# Side-chain swaps in a minibinder against a Streptomyces Lsr2 domain protein

The target was an Lsr2 DNA-binding domain-containing protein from Streptomyces.

Target sequence: MQPPVNWASVESDLQLRLPEDYKQLTAAYDPGCFANFLWVYDPRHTSVHVNLLGPARDRTRAQIQDDYARESCPAPVDPQFLLPCGGTDNGEDFFLITDPEDDPDAWTIIVNQARGPGRYTFDGNLTRFLVAVFSGSTTVPQFPEGLLQGDISFKPSDLDQWSPPLPPVTPPVSTDEIRIWARANGYEVPVRGRIPADVRQAWEQADESH

Starting minibinder: MSEYEKELLKKNPSVRKYTKELIEEILSDPEVKDTDLPEEIKKAYESGDFEKFFELLEEYGSRTGQDFSKMLYFRL

Predicted structure:
């Protein structure tokens, strides 16, 4: 179990007060990953890329400002009101919308599409967002269609150990049927992540009975 | 990229194994198979040019929608 967070120090670094549900979430969970896919940023993480105090905030603001200046990805929310609080193995970022700044418990969630203009908003706090995603009561369009059919457990980061992670998640279409079929037909496929092209092609040719 | 992250990429067995698995996925990806990108990615990793390696992973993500650079960063 990681030591408790010094919230006064974290909030001083951010120049923001943080929502109570976020603080409770980090008290209940060590830094880590949900469903081997979704990372909630924690100020204790050794990897700066999934650390709440890491460079993601400045990098995201710069990227959105650049995209807005080029009109390639108009921002639906002023970037100054975005606090990155997580990301996914598909490259999505999700943010607390920090408006109003003086009422953090009212902050809601926006999810940016990886490498595209899509945005998804959720009218609730981070804990409610996570519950809604993993119970299936909300669907983020960019998240894998089979997310709830796989292992949805939380795995803490092991600061001195690396387990081989599951292969990357690549759900352009529902992959659950492909994986079940592939294993029944002797192919080796990951539990999550990308279906190899030869396996997908074989499934498509065999799936004429649709 | 920090010297710690470069050291993990060079020497940590689990990071190296994971990274090689990502490269094998890229090498077999039909969306980029007819381009030079997969071999450029492999060469950058093998030569230890990790800045170039991650730039190329970003290019791969732009072409395919698979954000292997972020996946790897999250685990460093």
């Amino acid at each position: 179990m990681q030591p408790p967070v010094n919230w006064a120090s974290v909030e001083s670094d951010l120049q923001l007060r943080l929502p109570e549900d976020y603080k409770q979430l980090t008290a209940a969970y060590d830094p880590g990953c949900f469903a081997n896919f979704l990372w909630v940023y924690d100020p204790r993480h050794t990897s700066v890329h999934v650390n709440l105090l890491g460079p993601a905030r400045d990098r995201t603001r710069a990227q959105i400002q650049d995209d807005y200046a080029r009109e390639s990805c108009p921002a639906p929310v002023d970037p100054q009101f975005l606090l990155p609080c997580g990301g996914t193995d598909n490259g999505e970022d999700f943010f607390l919308i920090t408006d109003p700044e003086d009422d953090p418990d009212a902050w809601t969630i926006i999810v940016n599409q990886a490498r595209g203009p899509g945005r998804y908003t959720f009218d609730g706090n981070l804990t409610r967002f996570l519950v809604a995603v993993f119970s299936g009561s909300t669907t983020v369009p960019q998240f894998p269609e089979g997310l709830l059919q796989g292992d949805i457990s939380f795995k803490p980061s092991d600061l001195d150990q690396w387990s081989p992670p599951l292969p990357p998640v690549t759900p352009p279409v529902s992959t659950d049927e492909i994986r079940i079929w592939a294993r029944a037909n002797g192919y080796e496929v990951p539990v999550r992540g990308r279906i190899p092209a030869d396996v997908r092609q074989a499934w498509e040719q065999a799936d004429e009975s649709h | 990229m920090s010297e710690y992250e470069k050291e993990l990429l060079k020497k940590n067995p689990s990071v190296r194994k994971y990274t090689k698995e990502l490269i094998e996925e890229i090498l077999s990806d039909p969306e980029v198979k007819d381009t030079d990108l997969p071999e450029e990615i492999k060469k950058a990793y093998e030569s230890g040019d990790f800045e170039k390696f991650f730039e190329l992973l970003e290019e791969y993500g732009s072409r395919t929608g698979q954000d292997f650079s972020k996946m790897l960063y999250f685990r460093l």

All structures and binding effects here were calculated rather than measured.

## The binder's C-terminal helix and the loop before it

Round 1 tried R75K. The binder's R75 lay against target W39 and W162 and formed a salt bridge with target D89. Against the baseline, here the starting design, the predicted advantage went to the baseline. The variant had no reliable pose. Lysine keeps the charge, so arginine's reach and flat guanidinium group, which suits aromatic neighbors, probably mattered.

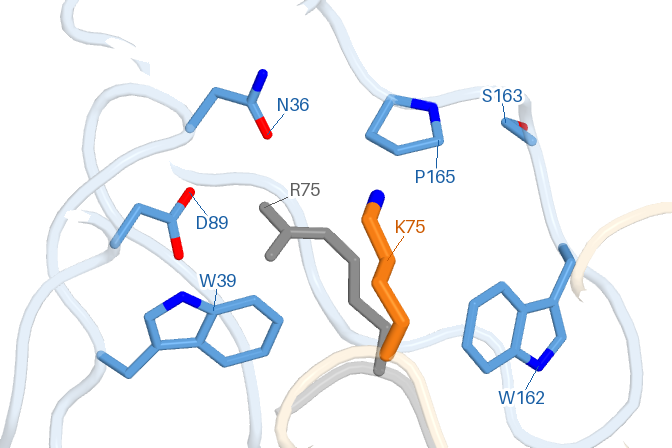
R75K near target W39, D89 and W162, with the old side chain gray, the new one orange and target residues blue. Dashes in these pictures mark polar contacts in a single prediction; the description keeps to bonds found in a majority of the models.

Round 2 tried Y73K, where tyrosine rested on target H49 and its backbone hydrogen-bonded to target S47. The variant was predicted to gain affinity and became the baseline. Lysine still leaned on H49, suggesting that a ring was unnecessary. The binder also shifted, bringing M71 against target P165 and letting R75 hydrogen-bond to target N36, which may explain the gain.

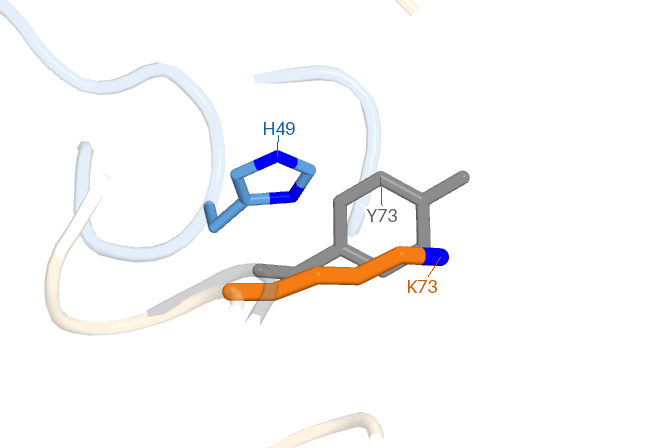
Y73K beside target H49.

Round 3 made the loop swap D67T. The aspartate had touched target N90 and G91 and paired with target R115. In the prediction, this swap strongly disfavored binding. No convincing pose emerged, plausibly because neutral threonine could not replace the salt bridge.

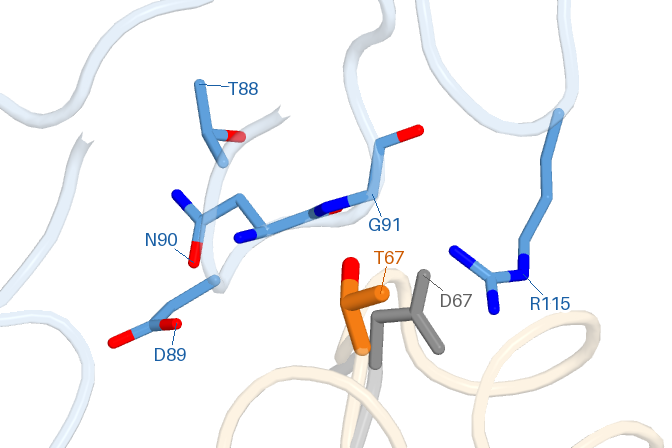
D67T near target N90, G91 and R115.

Round 4 combined D67N/F68L/R75L. D67 paired with target R115, F68 had no lasting contact, and R75 engaged target N36, W39, D89, W162 and P165. The computed comparison favored the baseline by a wide margin. The variant could not be placed confidently. Removing charges that formed salt bridges was a likely cause, though no swap was isolated.

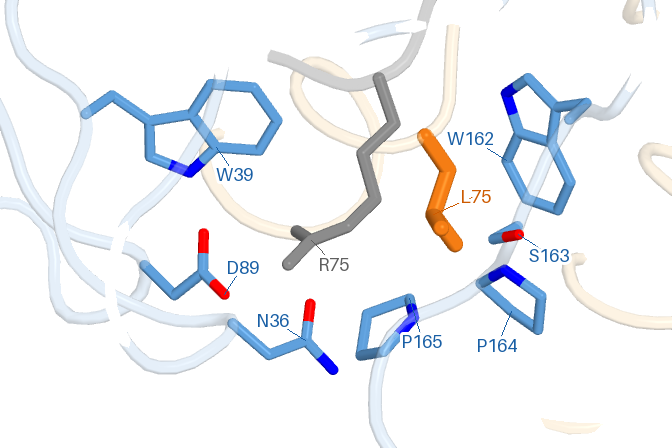
R75L near target N36, W39, D89 and W162.

## The N-terminal helices and the C-terminal end

Round 5 tried Y4H/E5D/F74Y. Y4 grazed target L159, E5 hydrogen-bonded to target H49, and F74 nestled among target W39, H49, V50, G87 and T88. The variant was expected to lose much of its affinity. Its pose was uncertain. A hydroxyl may have fitted poorly in the F74 site, or the shorter aspartate may have missed H49.

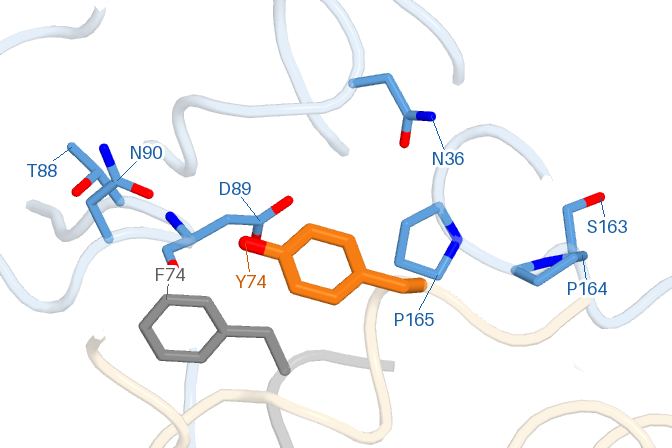
F74Y with target N36, T88 and D89.

Round 6 tried L76F at the binder's tip, which only brushed target S47, L159 and W162. The swap disfavored modelled binding. The pose moved, and phenylalanine merely skimmed target T46 and S47. These faint contacts did not explain the loss.

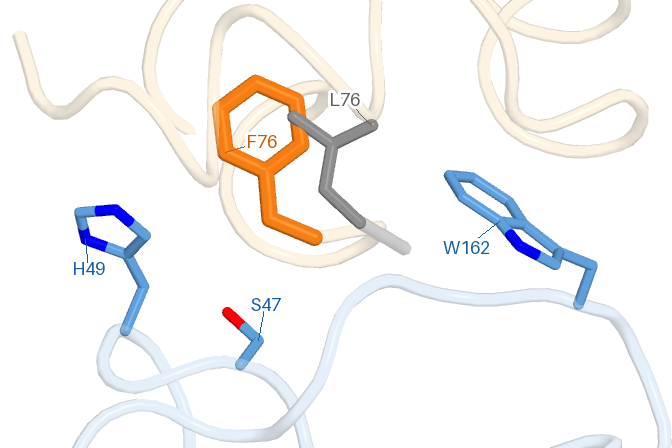
L76F near target S47, H49 and W162.

Round 7 combined E5Y/V15M/R75Q. E5 bonded to target H49, V15 touched target W162, and R75 held its network around target D89. The baseline had a large predicted advantage. No dependable pose was found. Glutamine cannot form R75's salt bridge, a plausible cause, although the other swaps may have contributed.

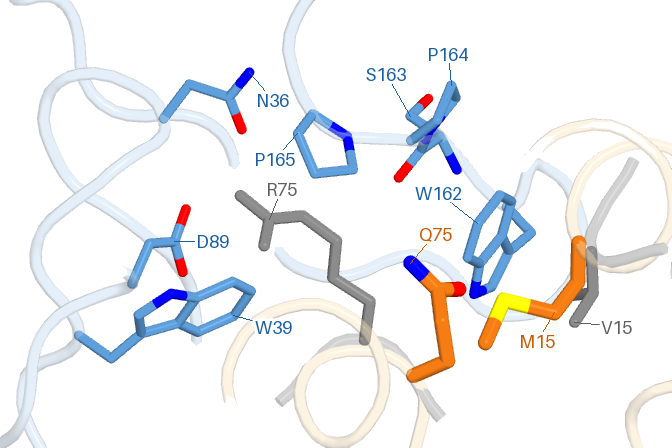
R75Q and V15M with target W39, D89 and W162.

Round 8 tried E7H, at a first-helix position without a persistent target contact. The variant was predicted to lose affinity sharply. It had no trustworthy pose, and the contacts offered no explanation.

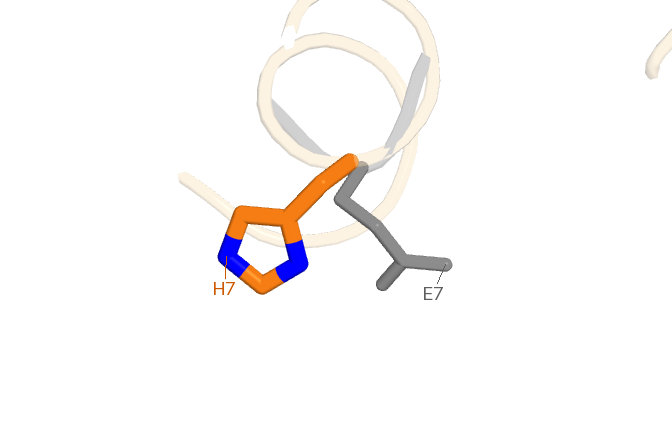
E7H, with no target residue near enough to draw.

Round 9 tried Y18F in the second helix, where tyrosine lay on target W162, P164 and P165. The swap had a roughly neutral influence on computed binding, and the baseline stayed. In a shifted pose, F18 had no consistent contact, M71 left target P165, and R75 left target N36 and W162. Binder N12 reached W162, perhaps compensating.

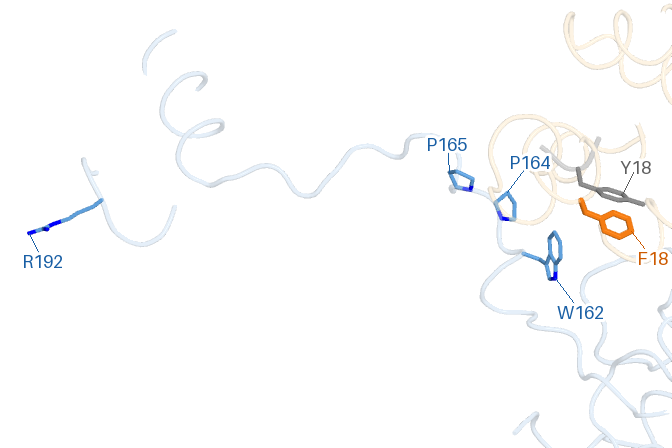
Y18F near target W162, P164 and P165.

## Around the target's G87–D93 stretch

Round 10 tried Q66Y, at a loop residue with no regular target partner. The predicted advantage lay heavily with the baseline. The variant lacked a credible pose, for reasons the contacts did not reveal.

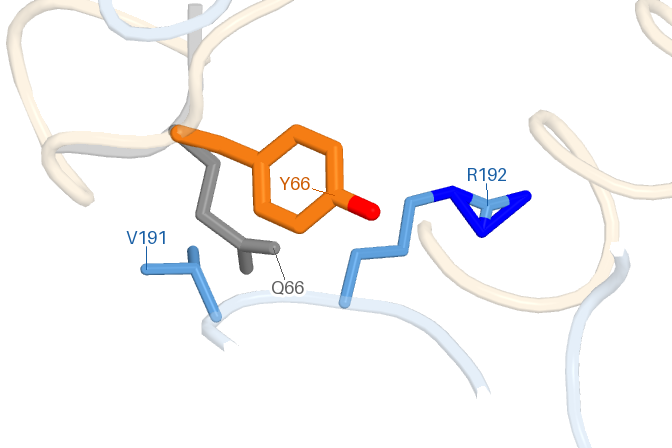
Q66Y with target V191 and R192.

Round 11 tried F74M alone, replacing the ring set among target W39, H49, V50, G87 and T88. The variant was expected to suffer a large loss of affinity. Its placement was unreliable. Methionine is also hydrophobic, so the site probably needed phenylalanine's flat, rigid shape.

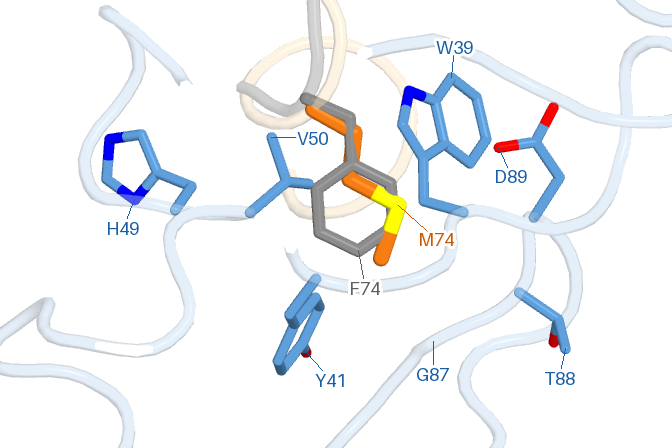
F74M among target W39, H49, V50, G87 and T88.

Round 12 tried K70R. Lysine touched target G91, hydrogen-bonded to its backbone and formed a salt bridge with target D93. The swap favored predicted binding and entered the baseline alongside Y73K. Arginine kept the bridge and the G91 packing but now bonded to the backbone of target T88 and E92. Its several hydrogen-bond donors probably suited this stretch. The accompanying shift separated binder D67 from G91, and F74 from target G87 and T88.

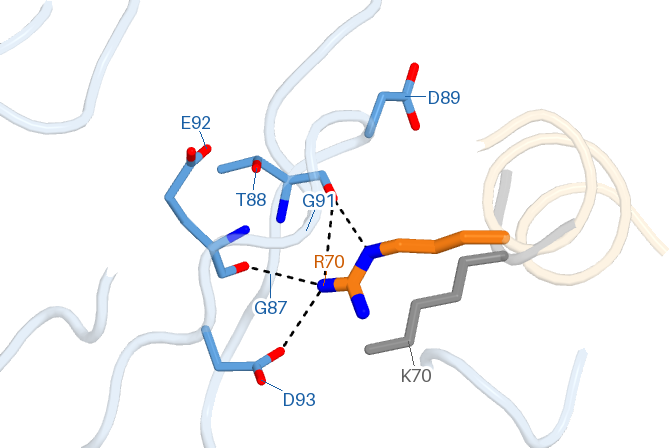
K70R near target T88, G91, E92 and D93.

## The flanks of the interface and the H49 patch

Round 13 combined E7H/Q66L/D67T. E7 still had no stable partner, Q66 now touched target P168, and D67 only grazed target D89. The computed comparison went strongly to the baseline. No clear pose resulted. D67 was no longer paired with target R115, so a broken bridge could not explain this loss. The aspartate may also have helped shape the binder's loop.

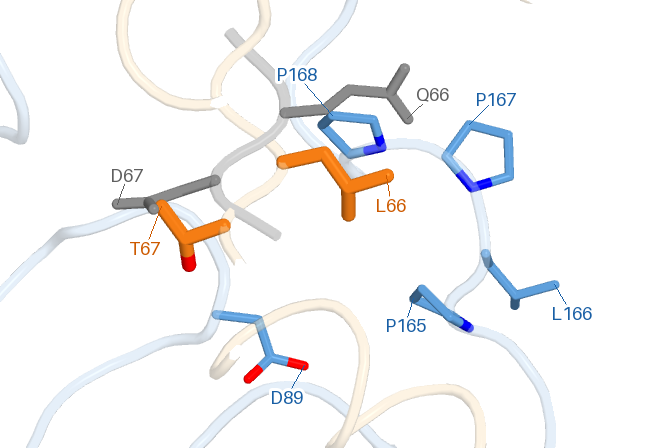
Q66L and D67T with target D89, P167 and P168.

Round 14 tried L76F on the current baseline, where leucine brushed target T46, S47 and W162. The variant was predicted to keep about the same affinity and was not adopted. Phenylalanine brushed the same residues, while a shift brought binder L72 onto W162. As in round 6, the ring apparently found nothing substantial to grip.

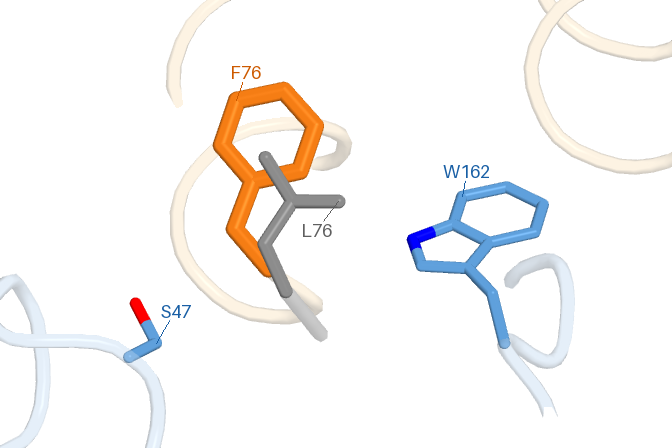
L76F beside target S47 and W162.

Round 15 tried E21P in the second helix, where glutamate made glancing contact with target P164. The swap greatly disfavored modelled binding. Proline had no sustained contact, the pose moved, and binder Y18 left target W162. Lacking a backbone NH, proline may have distorted the helix.

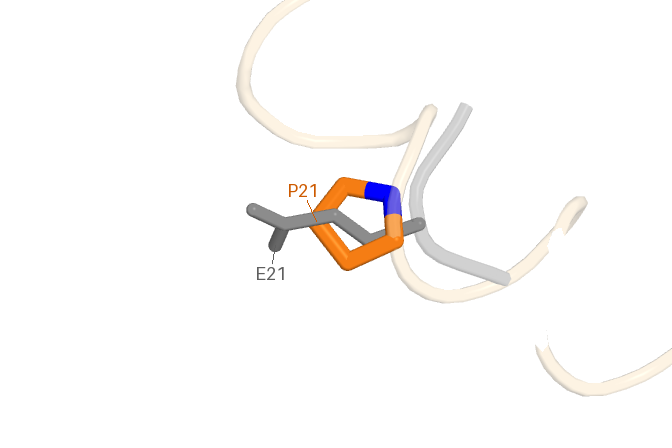
E21P, with no target residue within drawing range.

Round 16 combined E7H/L8V/K73R. Neither E7 nor L8 contacted the target consistently, while K73 lay on target H49 and had regained the backbone bond to target S47. The predicted advantage went to the variant, which became the baseline. R73 kept both contacts, H7 settled on target W162, and V8 met target D160. In the shifted pose, binder Y4 hydrogen-bonded to target T46 and the D160 backbone, while Y18 and R75 left W162. Closer engagement of the first helix probably helped, but no single swap could be credited, and E7H alone had fared badly on an earlier baseline.

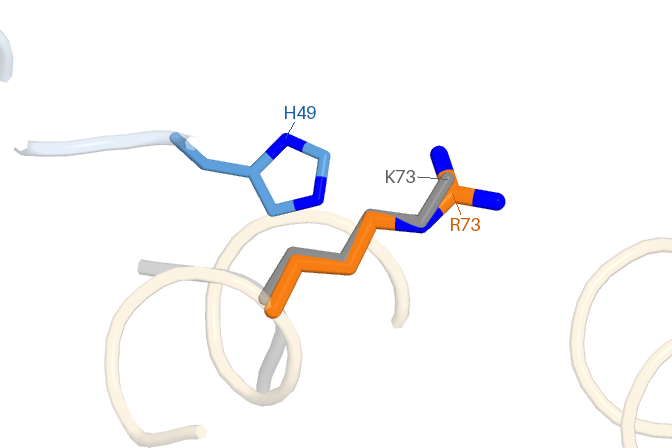
K73R beside target H49.

## What this target wants from a binder

The best design carried E7H/L8V/K70R/K73R relative to the start. It was predicted to bind far better, with a confidently modelled interface.

Final minibinder: MSEYEKHVLKKNPSVRKYTKELIEEILSDPEVKDTDLPEEIKKAYESGDFEKFFELLEEYGSRTGQDFSRMLRFRL

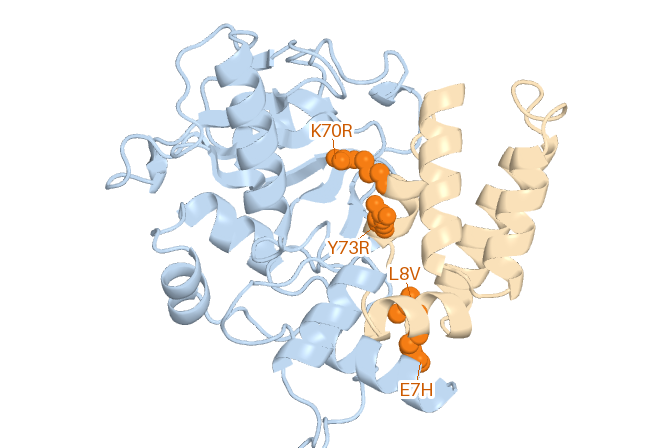
The final complex, with the target pale blue, the binder pale orange and changed side chains as orange spheres.

The predictions favored an interface anchored by the binder's C-terminal helix. Position 74 wanted phenylalanine against target W39, H49 and V50. Position 75 wanted arginine to meet target N36, W39 and D89, and position 70 preferred arginine for target D93 and the neighboring backbone. Binder M71 also rested on D89, while a long, basic side chain at 73 suited target H49.

The N-terminal region supplied the other contact patch, though its residues were less cleanly tested. Binder E3, Y4 and H7 covered target W162, and V8 touched target D160. Hydrogen bonds joined binder Y4 to target T46, E5 to target H49, N12 to target D160, and S14 to target D158.

The predictions argued against replacing F74, R75 or D67, and against proline at 21 or tyrosine at 66. Phenylalanine at 18 or 76 brought no predicted gain. Even positions with little target contact could matter, so they were best judged together with their neighbors.